# A nanobody against a PepSY-like protein

The surface this nanobody covers is built from strands and neighbouring loops, with hydrophobic side chains lying beside charged ones. It belongs to a beta-lactamase-inhibitor-like, PepSY-like protein from Chitinophagaceae.

Target sequence: MKQSFLLLISLSLFVHTSFAQRIPESKVPASCVQAFHKLYPQVKNYFWEKEHQNFEANWKENGLDHSVAFSATGVFAGSEIDVPLSQIPPQIRDYAAKHHLDIKEASINEDAQHRKTYELDDAKGMAYIFDVQGKWIKTQKAD

Starting nanobody: QVQLVESGGGLVQPGRSLRLSCAASGYTLSLGSMAWYRQAPGKQRELVASIYLLGGTYYADSVKGRFTISRDNGKNTVYLQMNSLKPEDTAVYYCNVLFDDYWGQGTQVTVSS

All structures and binding effects described here come from computation rather than measurement. Residues are numbered sequentially along each chain, not by an antibody scheme.

At the start, all three binding loops reach the target. The binder's CDR1 lies against target Ile81, Gln87 and Ile108, CDR2 stretches from target Tyr40 to Glu110 and His114, and CDR3 meets target His114 and Arg115.

## CDR1 and CDR2 across the strands and loops

Does the variant with binder glycine 32 to histidine show higher predicted affinity than the starting design?

Result: No, predicted affinity falls. Binder Gly32 only grazes target Lys116, and with histidine the nanobody cannot be placed reliably. There may be little room for a side chain here, and glycine stays.

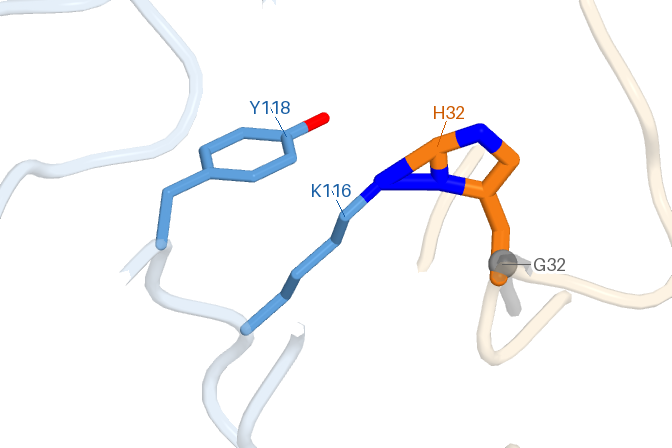
Glycine 32 to histidine near target Lys116 and Tyr118, with the old residue gray, the new one orange and target residues blue. Each close-up shows one of several predicted models, with close polar atoms joined by dashes; the text follows the consensus of the predictions, so the two can differ.

Should the variant with binder glycine 56 to methionine bind worse than the starting design?

Result: No, it is predicted to bind better. Glycine hardly reaches target Leu39, whereas methionine rests against Leu39, Phe76 and His114. Its flexible, nonpolar chain probably covers hydrophobic surface that glycine leaves open. This becomes the best design so far.

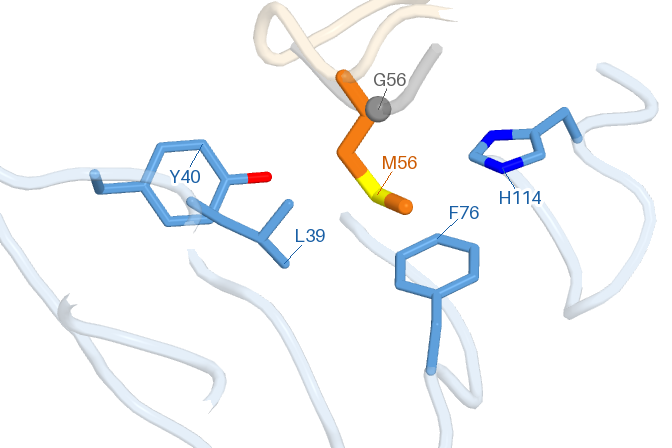
Glycine 56 to methionine, with target Leu39, Tyr40, Phe76 and His114.

Will leucine 31 to alanine, together with tyrosine 52 to isoleucine, let the binder engage more strongly?

Result: No, predicted binding is far weaker. Binder Leu31 contacts target Ile81, Val83, Gln87 and Ile108, and binder Tyr52 leans on target His114. The variant has no dependable pose. Lost packing is a plausible cause, but neither replacement can be singled out.

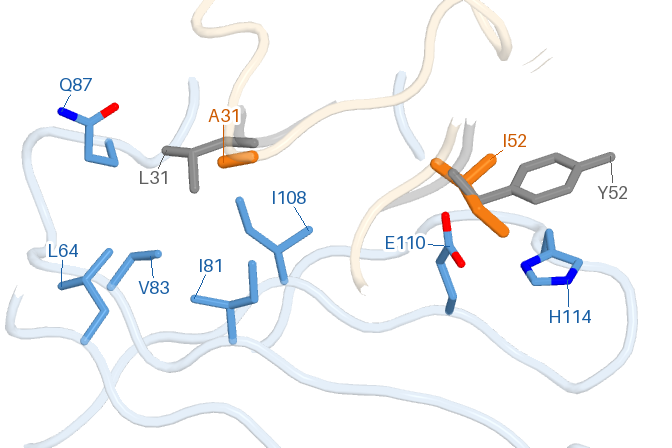
Leucine 31 to alanine and tyrosine 52 to isoleucine, overlaid on the earlier pose near target Ile81, Ile108 and His114.

Would you expect glycine 32 to arginine to help the binder?

Result: No, modelled engagement is about the same. The nanobody adopts another pose, in which arginine hydrogen-bonds to the backbone of target Asn62 and touches Leu64, in place of glycine's faint contact with Lys116. This brings no net gain, so glycine stays.

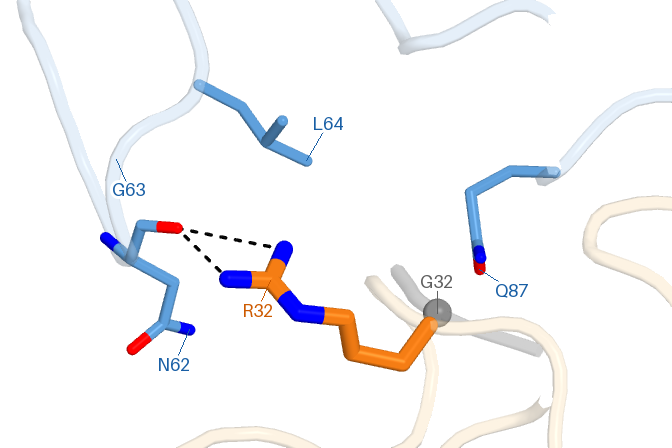
Glycine 32 to arginine in the new pose, with target Asn62 and Leu64.

Does combining binder glycine 32 to tyrosine with aspartate 100 to methionine enhance predicted affinity?

Result: No, predicted affinity is diminished. The pose changes again, with tyrosine hydrogen-bonding to the backbone of target Asn62. Methionine loses aspartate's contact with target Val132 and finds no lasting partner. Either replacement could be responsible.

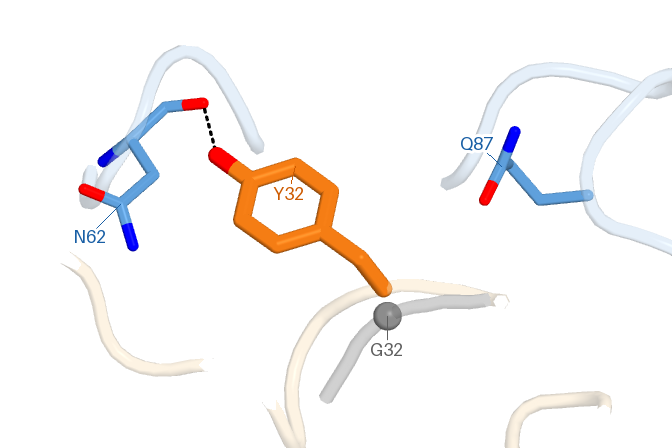
Glycine 32 to tyrosine in the new pose, with target Asn62 and Gln87.

Should the variant with binder leucine 31 to arginine bind worse than the best design so far?

Result: No, it is predicted to bind about as well. In a different pose, arginine forms a salt bridge with target Glu61, and its backbone hydrogen-bonds to Asn62. These polar contacts may offset the loss of leucine's hydrophobic packing. The replacement is not kept.

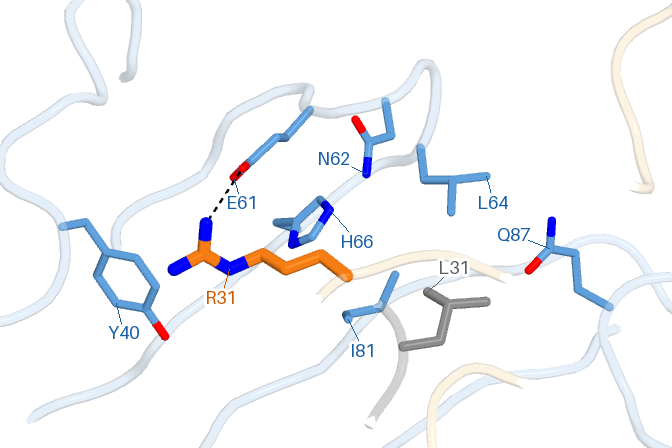
Leucine 31 to arginine, with target Glu61, Asn62 and Ile81.

## Around target His114 and Tyr40

Will phenylalanine 99 to tryptophan let the binder engage more strongly?

Result: Yes, stronger binding is predicted. Tryptophan keeps phenylalanine's contacts with target His114 and Arg115, reaches Val132 and hydrogen-bonds to the His114 backbone. Its larger ring system and NH donor probably account for the gain, and it is carried forward.

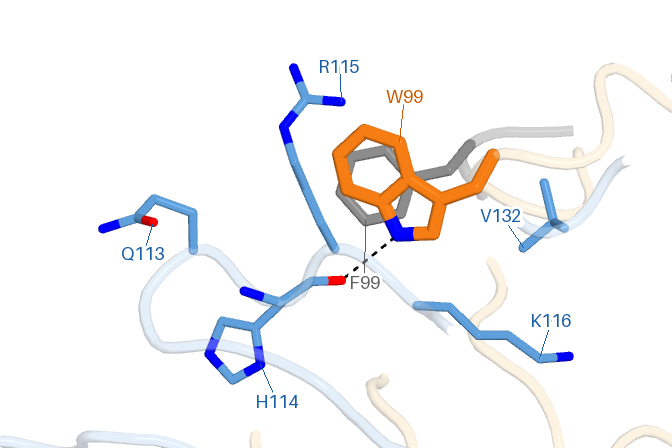
Phenylalanine 99 to tryptophan, with target His114, Arg115 and Val132.

Would you expect tyrosine 52 to histidine to help the binder?

Result: No, it is predicted to hinder binding greatly. Tyrosine lies against target His114, while the histidine variant finds no convincing placement. A smaller, more polar ring may support that contact poorly, though one contact hardly explains so large a loss.

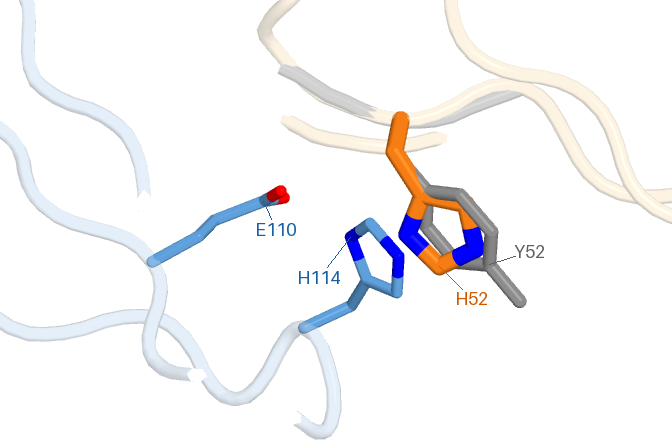
Tyrosine 52 to histidine, overlaid on the earlier pose near target Glu110 and His114.

Does binder leucine 54 to phenylalanine, with tryptophan 99 to phenylalanine, enhance computed affinity?

Result: No, computed affinity drops sharply, and no reliable pose emerges. Binder Leu54 sits among target Tyr40, Trp59, His66, Ser79 and Ile81, where a rigid ring may not fit. The other replacement undoes the earlier gain and removes the donor to target His114. Their shares of the loss are unknown.

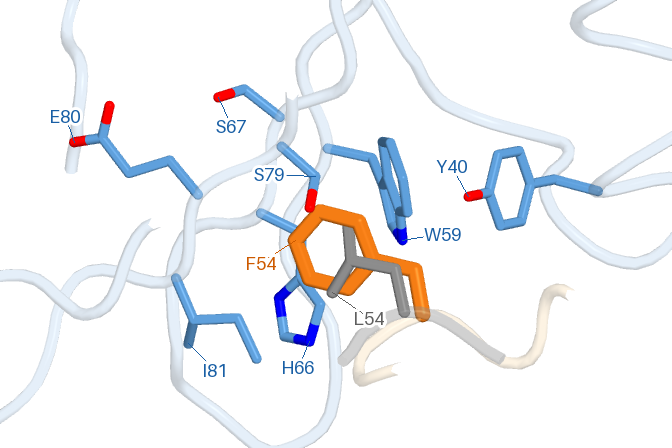
Leucine 54 to phenylalanine, overlaid on the earlier pose near target Tyr40, Trp59 and His66.

## Around target Ile108 and Lys116

Should the variant with binder leucine 53 to glutamate bind worse than the best design so far?

Result: Yes, it is predicted to bind far worse, with no trustworthy pose. Leucine covers target Ile81, Ile108 and Glu110, and its backbone hydrogen-bonds to Glu110. Glutamate would probably bury a negative charge on hydrophobic surface beside another acid.

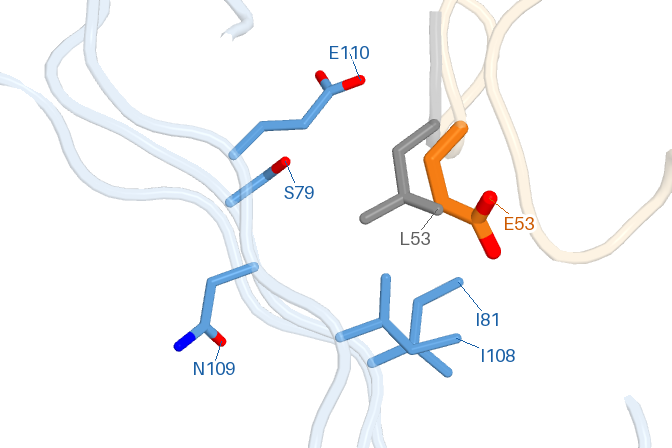
Leucine 53 to glutamate, overlaid on the earlier pose near target Ile81, Ile108 and Glu110.

Will leucine 31 to phenylalanine let the binder engage more strongly?

Result: No, modelled binding is about as strong. Both residues touch target Val83, Gln87 and Ile108 and hydrogen-bond to Lys116 through their own backbone. The ring also reaches target Leu64 without evident benefit, so leucine stays at this step.

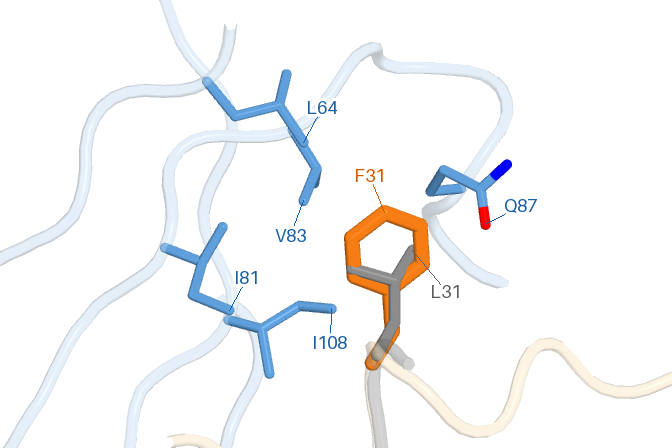
Leucine 31 to phenylalanine, with target Leu64, Val83, Gln87 and Ile108.

Would you expect aspartate 100 to glutamate to help the binder?

Result: Yes, it is predicted to help. Glutamate preserves the contact with target Val132 and adds a salt bridge to Lys116. One extra methylene apparently brings the same charge within reach of the lysine. This variant becomes the best design so far.

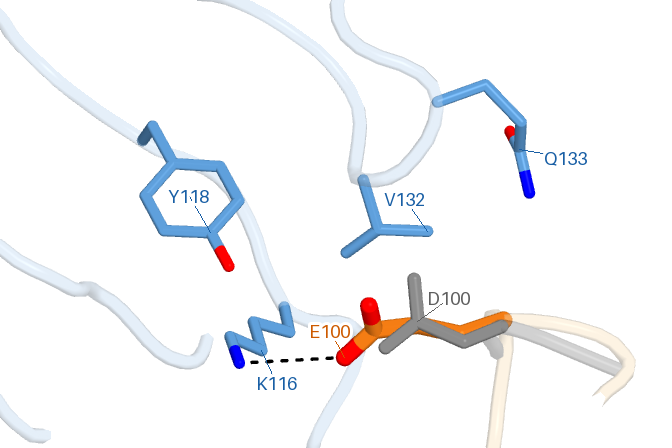
Aspartate 100 to glutamate, with target Lys116 and Val132.

Does binder leucine 31 to aspartate enhance predicted affinity?

Result: No, predicted affinity is greatly diminished. Leucine rests on target Gln87 and Ile108, with its backbone bonded to Lys116, while the aspartate variant has no clear placement. A short, charged side chain probably cannot cover this patch or make up for it elsewhere, as arginine seems to.

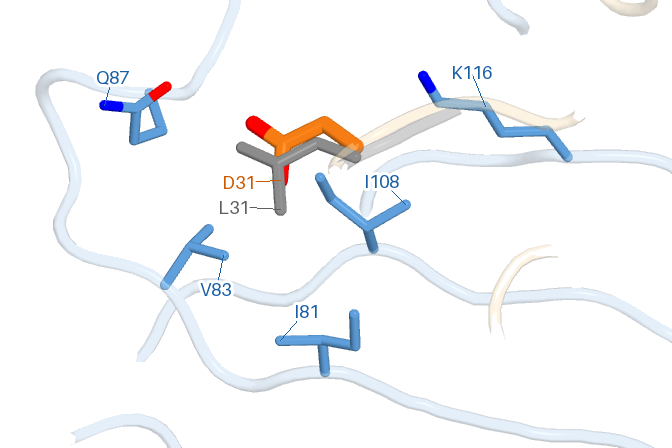
Leucine 31 to aspartate, overlaid on the earlier pose near target Gln87, Ile108 and Lys116.

## CDR2 and its neighbouring loops

Should the variant with binder methionine 56 to isoleucine and glutamate 100 to aspartate bind worse than the best design so far?

Result: Yes, much worse binding is predicted. Like methionine, isoleucine touches target Leu39, Phe76 and His114, and binder Leu31 gains a contact with target Ile81. Aspartate loses the salt bridge to target Lys116 and only brushes Val132. That loss likely contributes, but isoleucine's branched shape may also carry a cost.

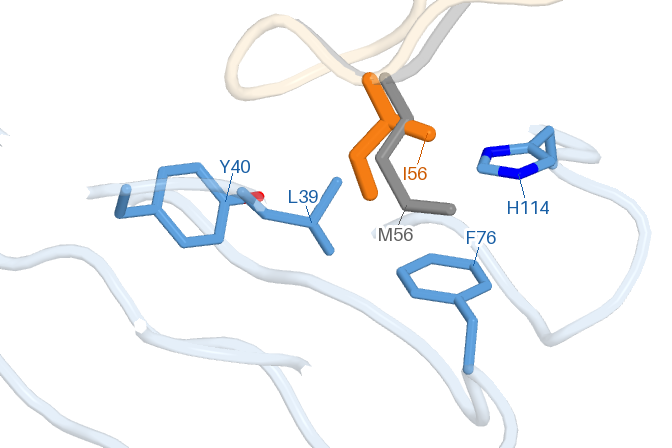
Methionine 56 to isoleucine, with target Leu39, Phe76 and His114.

Will tyrosine 27 to aspartate, with leucine 53 to methionine, let the binder engage more strongly?

Result: No, computed binding is far weaker, and the pose changes. Binder Tyr27 hydrogen-bonds to target Lys116, whereas aspartate holds no stable contact. Methionine touches target Val83 and Ile108 but lacks leucine's contacts with Ile81 and Glu110, including the backbone hydrogen bond. Either loss could matter.

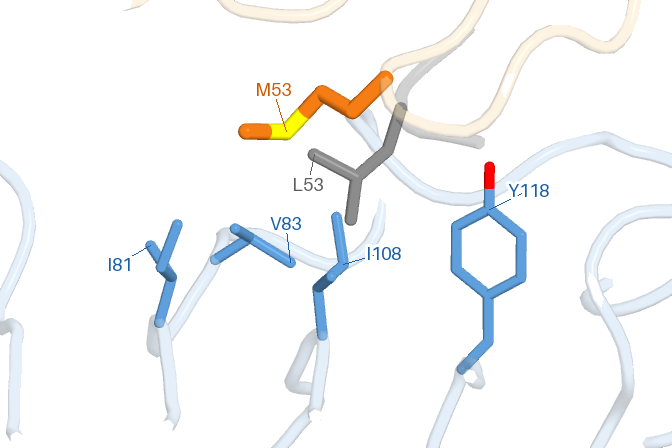
Leucine 53 to methionine in the new pose, with target Ile81, Val83 and Ile108.

Would you expect leucine 31 to phenylalanine, with leucine 54 to serine, to help the binder?

Result: Yes, the pair is predicted to help, and both are kept. Phenylalanine adds target Leu64, Ile81 and Val83 to leucine's contacts. Serine gives up leucine's packing around target Trp59 but keeps the backbone hydrogen bond to Tyr40, touches Phe76, and bonds to Glu110 through both its hydroxyl and its backbone. Two hydrogen bonds disappear, from binder Ser33 to target Glu110 and from binder Trp99 to target His114.

Phenylalanine alone makes little difference in an earlier design, which suggests a role for serine. However, serine is never tried alone, so the gain belongs to the pair.

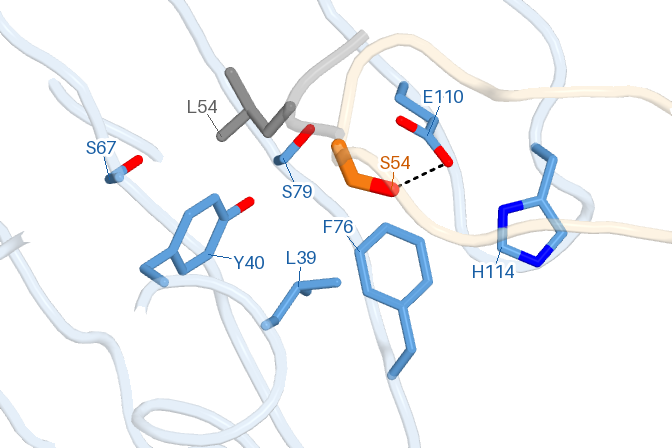
Leucine 54 to serine, with target Tyr40, Phe76 and Glu110.

## The whole interface

This last variant is the best overall and is predicted to bind far better than the starting nanobody. Its new residues are Phe31, Ser54, Met56, Trp99 and Glu100.

Final sequence: QVQLVESGGGLVQPGRSLRLSCAASGYTLSFGSMAWYRQAPGKQRELVASIYLSGMTYYADSVKGRFTISRDNGKNTVYLQMNSLKPEDTAVYYCNVLWEDYWGQGTQVTVSS

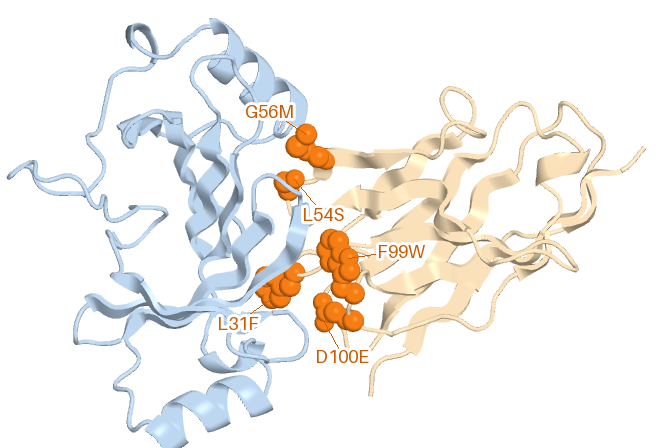
The final complex, with the target pale blue, the binder pale orange and side chains that differ from the start as orange spheres.

The predictions favor hydrophobic cover for target Ile81 and Ile108, supplied by binder Leu53 and by leucine or phenylalanine at position 31. Around target His114, they favor binder Tyr52 and Trp99, along with Met56, which also reaches target Leu39 and Phe76. The preferred polar contacts join binder Glu100 and Tyr27 to target Lys116, and binder Ser54, when paired with Phe31, to target Glu110.

They argue against acidic residues at binder positions 31 and 53 and against histidine at 52. None of the larger residues tried at position 32 improves on glycine. Alanine at 31, isoleucine at 52 or 56, phenylalanine at 54, methionine at 53 or 100 and aspartate at 27 also merit caution, although each appears only as half of an unfavorable pair.